# Design review: a minibinder against a YokE-like PH domain-containing protein

A histidine, able both to hydrogen-bond and to pack with its ring, sat among the strands that formed the site on this target, a YokE-like PH domain-containing protein from Bacillaceae. A 68-residue minibinder faced those strands with its second and third helices. All structures and outcomes here were computed predictions, and none was tested by experiment.

Target sequence: MKFIASHSYIVIQRKIEWNEQKFIETHHQLRLFEDRILSSTNEFQLEHVYDVSFRTSFLYLHTNQGVFSYHTKEDPIEFIQAFKGLKQ

Starting binder: SPEREYNYRRAKRLLRELRRAVRERAAGNPEIRKLYRSYKISLEQNPDVPLDEFQYWVDFVLRKIDAL

The two are predicted to dock like this:
């Protein structure tokens, strides 16, 4: 299945090994399809995603199950524009 | 930080005002009540949310109420 838009986000995990605190950064994709949005951990039906916003390095999905946040290193302008295009 | 704590307390005040609006203007609407509860939980799980983003969350619910 071909996605319409994709945007990278990161997850920072705190791990304690040998009495030291380490931070592990992993990279993931938020992908927009005609009927859904997929993340590494969630699938959202597009009809249940009311809006997408971006503030201070975080993209927010506003859904019927609450707000989900994604830490982005790049401004997700194209992703947001594609989402708004589908919701017209 | 003191700024984060101040912003969180202001967000909690906004949430109380939103709860009042839901009770007064949308008490019989289960979708609005569920949305309010979901946003309350989201704030509690994300205390670092910028205040202007949380104001946007509150305004979104208020717009849903206004559309009834």

Each step was made on the best design so far, called the reference, and compared with it. Target residues are labelled as such, and all others belong to the binder.

1. Threonine went in place of Tyr39, which reached from helix 2 to hydrogen-bond with target His62 and rest against target Val67. The predicted consequence was that binding worsened. The variant could not be placed reliably on the target, suggesting that the starting design depended on the tyrosine's reach.

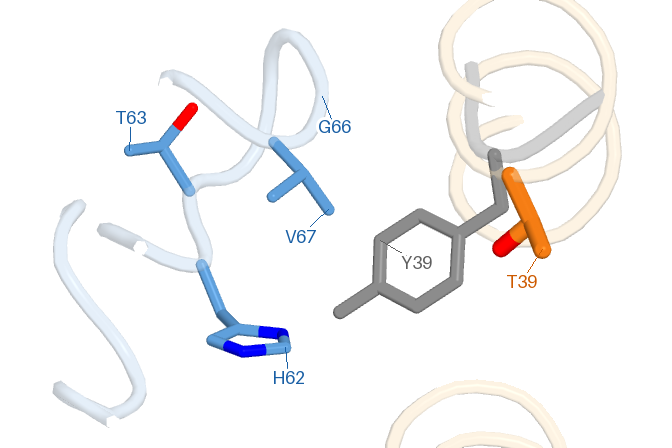
Threonine (orange) in place of Tyr39 (gray), overlaid on the earlier pose, with target His62 and Val67 in blue. Each close-up shows one of several predicted models, with close polar atoms joined by dashes; the text counts only contacts that most of the models share.

2. Valine went in place of Leu35 on helix 2, and arginine in place of Glu53 on helix 3. The leucine had grazed target Tyr50 and Thr63. The glutamate had hydrogen-bonded to target Ser53 and His62 and lain against target Arg55 and Tyr60, forming a salt bridge with the arginine. Predicted binding went down, and no dependable pose emerged. Neither mutation could be blamed separately.

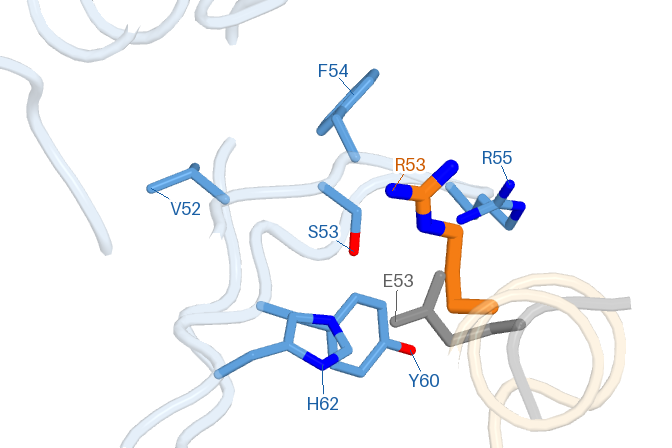
Arginine in place of Glu53, overlaid on the earlier pose, with target Ser53, Arg55, Tyr60 and His62.

3. Arginine in place of Tyr39 again changed the partner of target His62 and Val67. Given this mutation, the model expected diminished binding. The pose was uncertain, but a flexible, charged chain was apparently no substitute for the ring in this design.

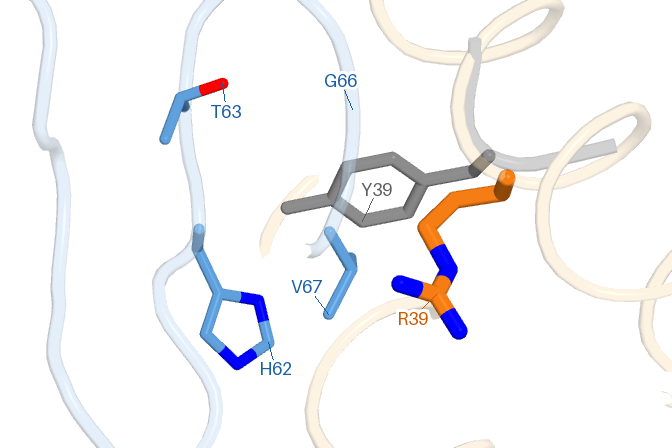
Arginine in place of Tyr39, overlaid on the earlier pose, with target His62 and Val67.

4. Glycine went in place of Lys34, a helix 2 residue with no lasting target contact. Predicted affinity increased, and the variant became the reference. Gly34 only brushed target Tyr50, but the binder shifted: Leu35 met target His62, Ser38 hydrogen-bonded to the backbone of target Thr63, and Glu31 approached the like-charged target Asp51. Glu53 lost its bond to target Ser53 and its packing against target Arg55 and Tyr60. Removing the side chain may have let helix 2 settle differently.

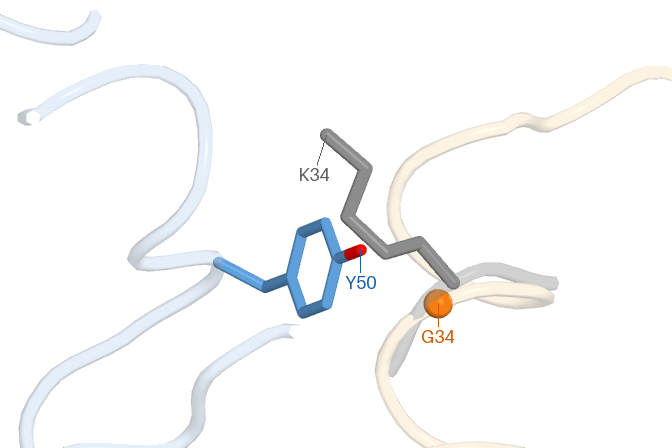
Glycine in place of Lys34 near target Tyr50, with the old binder overlaid on the new pose.

5. Arginine went in place of Glu31, which lay near target Asp51, and asparagine in place of Glu53, by then only skimming target Arg55 and Tyr60. The predicted call was greatly enhanced binding, and both were carried forward. Arg31 formed a salt bridge with target Asp51 and a hydrogen bond to the backbone of target Tyr50, while Asn53 hydrogen-bonded to target Arg55. Turning repulsion into attraction plausibly helped, though the mutations were not separated.

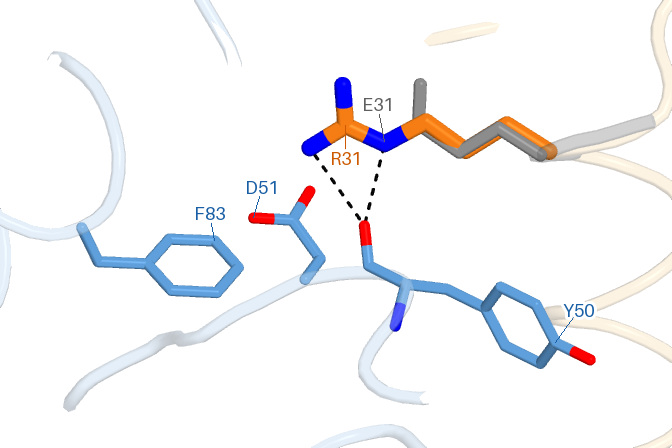
Arginine in place of Glu31, with target Tyr50 and Asp51.

6. Alanine in place of Ile41 shortened a helix 2 side chain that lay against target Gly66. The reference was predicted to remain the better binder. Ala41 scarcely reached target Gln65 and Gly66, although Gln45 gained a hydrogen bond to the backbone of target Gln65. Glycine leaves the backbone exposed, and the larger isoleucine probably covered it better.

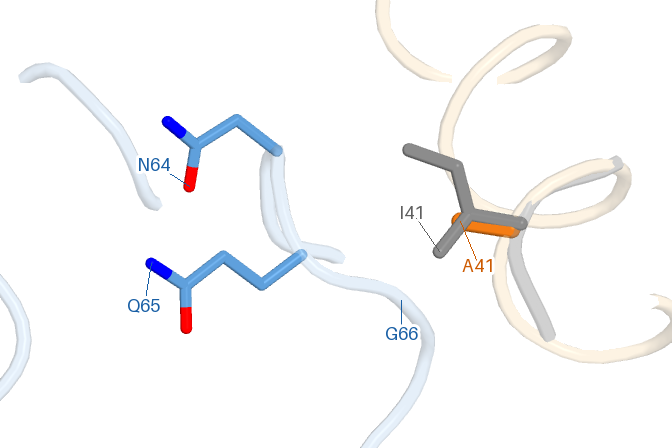
Alanine in place of Ile41, with target Gln65 and Gly66.

7. Leucine went in place of Ser42, which hydrogen-bonded from helix 2 to the backbone of target Val67. In the model, binding worsened sharply. No reliable pose was found. Leucine has no hydroxyl to offer, and its bulk may have crowded the target strand.

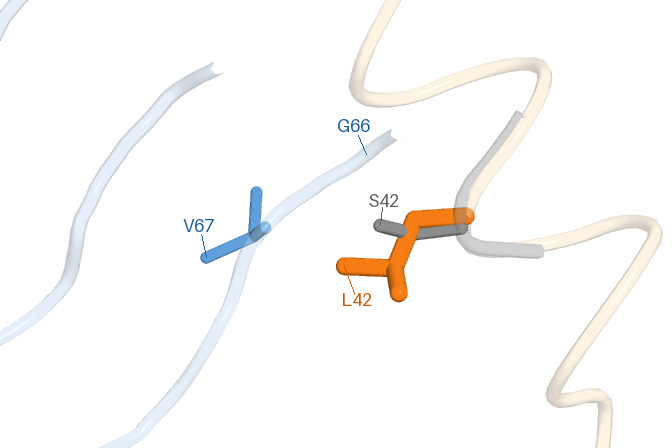
Leucine in place of Ser42, overlaid on the earlier pose, with target Gly66 and Val67.

8. Helix 3 received serine in place of Tyr56 and leucine in place of Trp57. The tyrosine had hydrogen-bonded to target Ser53 and leaned on target Arg55 and Tyr60, while the tryptophan had covered target Tyr60 and Val67. Predicted binding went down steeply, and the binder's placement became uncertain. Losing two broad aromatic surfaces was the likely cause, with the share of each unknown.

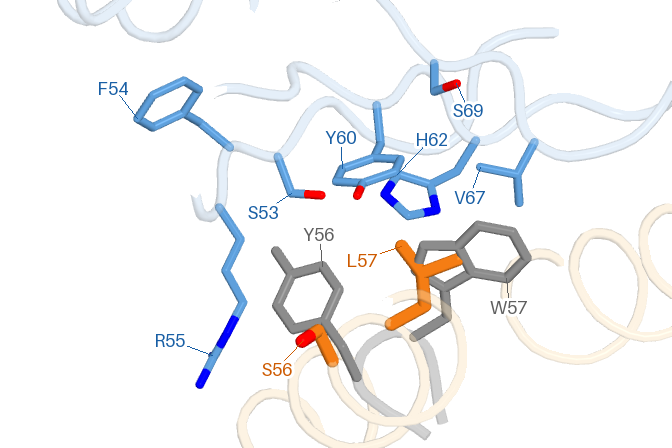
Serine in place of Tyr56 and leucine in place of Trp57, with target Ser53, Arg55, Tyr60 and Val67.

9. Lysine went in place of Gln45, a helix 2 residue in faint contact with target Gln65, and glutamate in place of Asn53, which hydrogen-bonded to target Arg55. Given this pair, the model expected improved binding, and both entered the reference. Lys45 hydrogen-bonded to the backbone of target Gln65, and the restored Glu53 met target Tyr60 through both packing and a hydrogen bond. Either could have supplied the gain.

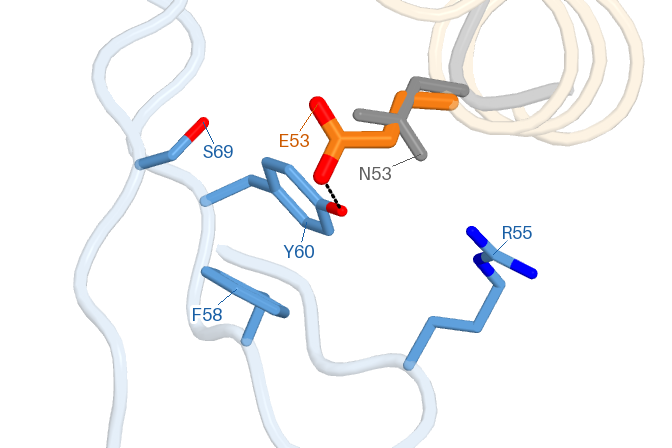
Glutamate in place of Asn53, with target Arg55 and Tyr60.

10. Lysine in place of Tyr56 changed the residue that hydrogen-bonded to target Ser53 and lay across target Arg55 and Tyr60. Predicted affinity fell far below that of the reference. Lys56 still touched target Arg55, bringing two positive charges together. Glu53 lost its hold on target Tyr60, and Phe60 its packing against target Ser53. Repulsion and the missing ring probably both loosened helix 3.

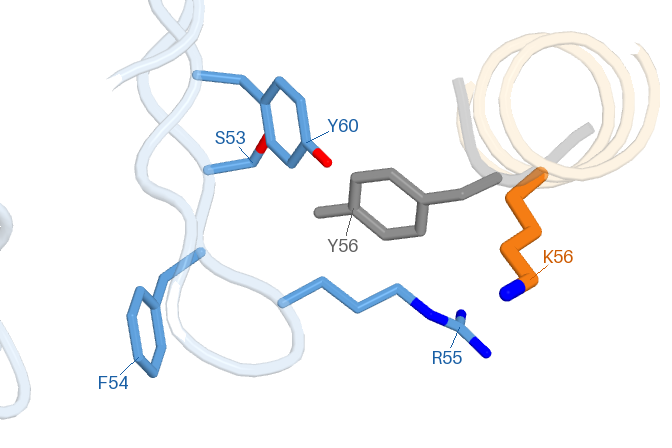
Lysine in place of Tyr56, with target Ser53, Arg55 and Tyr60.

11. Histidine went in place of Arg31, whose contact by then was a hydrogen bond to the backbone of target Tyr50. The predicted call was little change in binding, so arginine stayed. His31 hydrogen-bonded to target Asp51 instead, and Leu35 lost its packing against target Tyr50. One polar contact seemed to stand in for another.

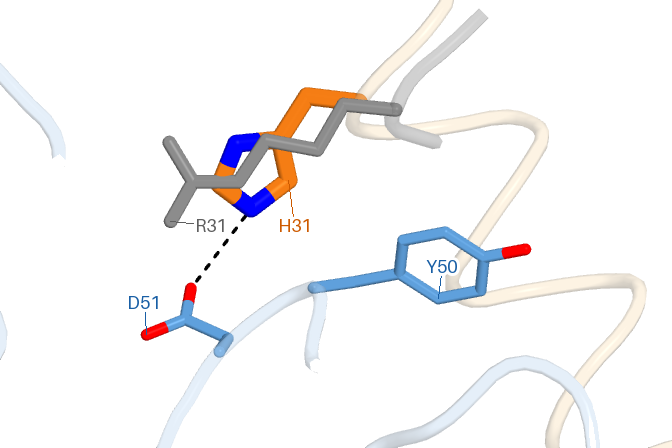
Histidine in place of Arg31, with target Tyr50 and Asp51.

12. Serine in place of Arg31 and asparagine in place of Lys45 altered the residues bonded to the backbones of target Tyr50 and Gln65, respectively. The reference was expected to bind better than this variant. Both hydrogen bonds gave way to glancing contacts. The shorter side chains probably lacked the reach, though their separate costs were unresolved.

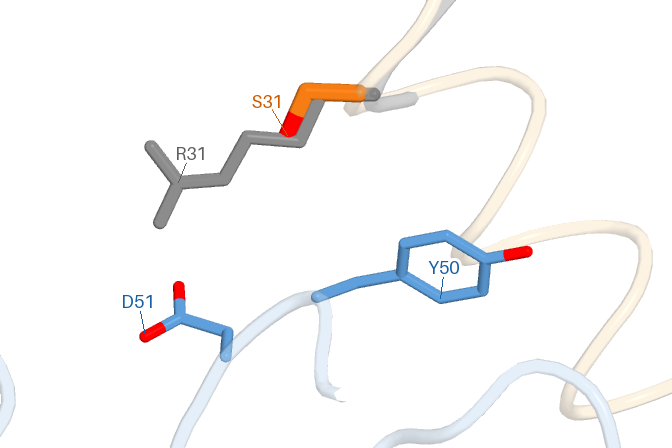
Serine in place of Arg31, with target Tyr50 and Asp51.

13. Alanine went in place of Ser38, and methionine in place of Trp57. The serine, on helix 2, had sat against target Gly66 and hydrogen-bonded to the backbones of target Thr63 and Gly66. The tryptophan had covered target Tyr60 and Val67. The computed consequence was much worse binding. Both new residues kept those packing partners, but the serine's bonds disappeared and Ile41 lost its packing against target Gln65. The missing hydroxyl was a plausible cause, as was the smaller surface of methionine.

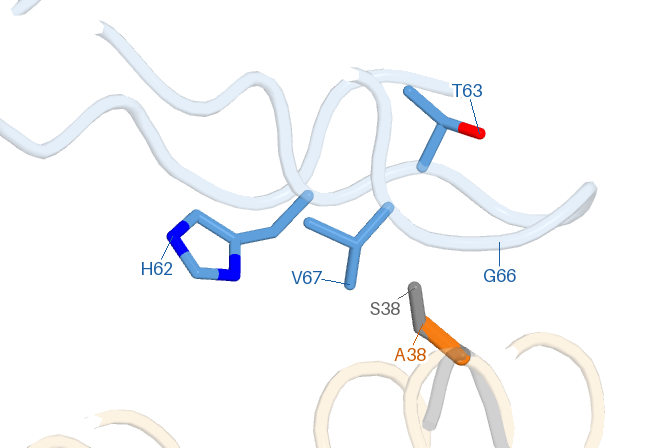
Alanine in place of Ser38, with target Thr63 and Gly66.

14. Methionine went in place of Phe60, which rested on target Asp51, Ser53 and His62 from helix 3. Predicted binding stayed about level, and phenylalanine was retained. Met60 touched the same residues only lightly. The salt bridge to target Arg55 passed from Asp52 to Glu53, Arg31 settled against target Tyr50, and Tyr56 lost its bond to target Ser53 and its packing against target Tyr60. The gains and losses may have cancelled.

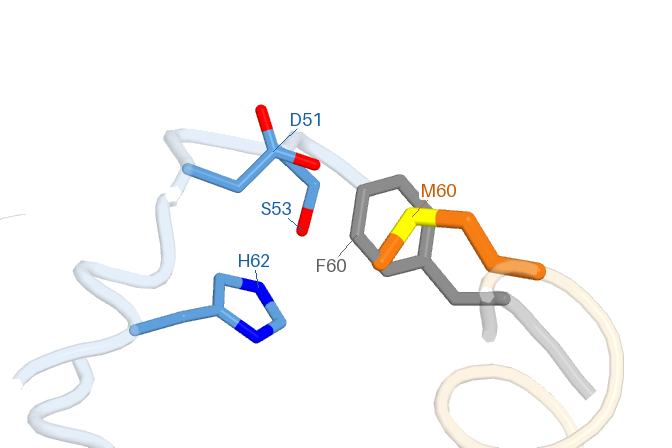
Methionine in place of Phe60, with target Asp51, Ser53 and His62.

15. Threonine in place of Tyr39 was tried again, with the tyrosine now hydrogen-bonded to target His62 and lying against target His62 and Val67. Given the mutation in this setting, the model expected improved binding, and the variant became the reference. Thr39 merely grazed target Val67, but Ser38 gained a bond to that valine's backbone, Ser42 packed against it, and Tyr56 packed against target Ser53. With the pose shifted and other contacts added since step 1, a smaller residue may have let its neighbours fit more closely.

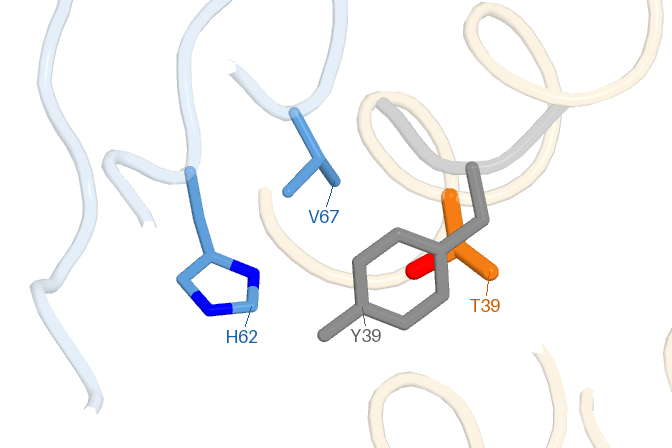
Threonine in place of Tyr39, with target His62 and Val67.

16. Asparagine went in place of Ser38, which nestled against target His62 and Gly66 and hydrogen-bonded to the backbones of target Thr63, Gly66 and Val67. Predicted affinity decreased greatly relative to the reference. The model gave no trustworthy pose. Although polar, asparagine was probably too large for the space that serine occupied.

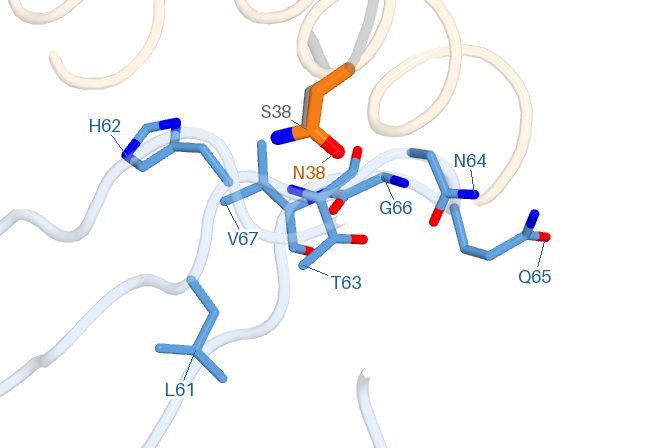
Asparagine in place of Ser38, overlaid on the earlier pose, with target His62, Thr63, Gly66 and Val67.

17. Tyrosine went in place of Ser42, which touched target Val67 and bonded to its backbone. The predicted call was severely reduced binding. Tyr42 kept the packing without the bond. Ser38 lost its bonds to target Gly66 and Val67, and Asp52 its salt bridge to target Arg55, although Trp57 gained contact with target His62. As with leucine, bulk here probably kept the helix from seating against the strand.

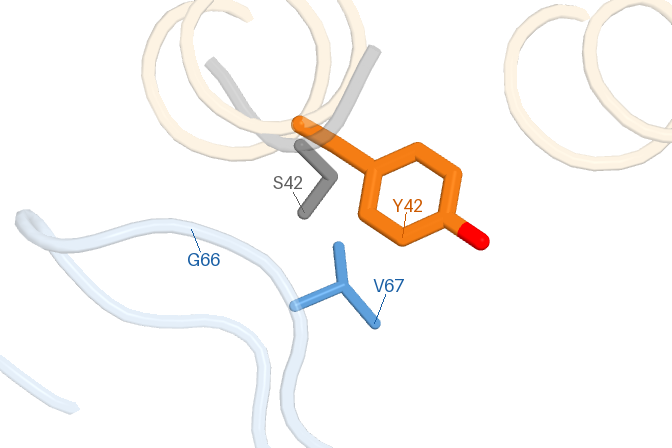
Tyrosine in place of Ser42, with target Gly66 and Val67.

18. Lysine in place of Glu53 reversed the charge of a residue that lay against target Tyr60 and hydrogen-bonded to it. The variant was predicted to roughly match the reference, and glutamate stayed. Lys53 kept the packing and lost the bond, suggesting that neither this bond nor a negative charge was essential at this stage.

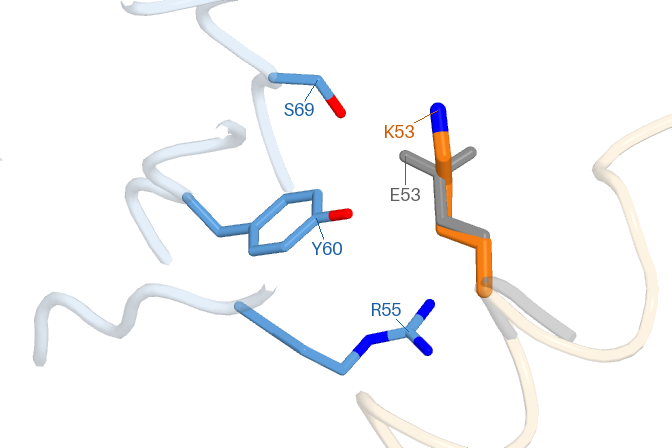
Lysine in place of Glu53, with target Arg55 and Tyr60.

The best design overall came from step 15 and was predicted to bind far better than the start, with a confidently modelled interface. It carried arginine in place of Glu31, glycine in place of Lys34, threonine in place of Tyr39 and lysine in place of Gln45.

Final binder: SPEREYNYRRAKRLLRELRRAVRERAAGNPRIRGLYRSTKISLEKNPDVPLDEFQYWVDFVLRKIDAL

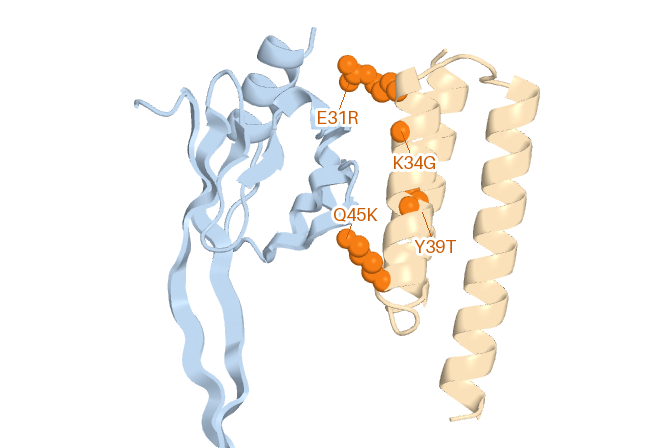
The final complex, with the target pale blue, the binder pale orange and side chains that differ from the start as orange spheres.

On helix 2, the predictions favored serines at 38 and 42, small enough to sit close and hydrogen-bond to the target backbone around Gly66 and Val67. Beside them they favored nonpolar bulk at 41 over alanine, and glycine at 34 over lysine. Long hydrogen-bond donors at 31 and 45 suited the backbones of target Tyr50 and Gln65, though that evidence came from paired mutations and histidine served about as well at 31. Threonine at 39 was favored only in the later setting.

On helix 3, the predictions favored tyrosine at 56, lying across target Ser53, Arg55 and Tyr60. Trp57 probably mattered too, but it was never changed alone. Positions 53 and 60 were more forgiving, accepting lysine and methionine respectively. The models argued against larger side chains at 38 or 42, lysine at 56 beside target Arg55, shortening 31 and 45 together and, less certainly, an acidic residue facing target Asp51.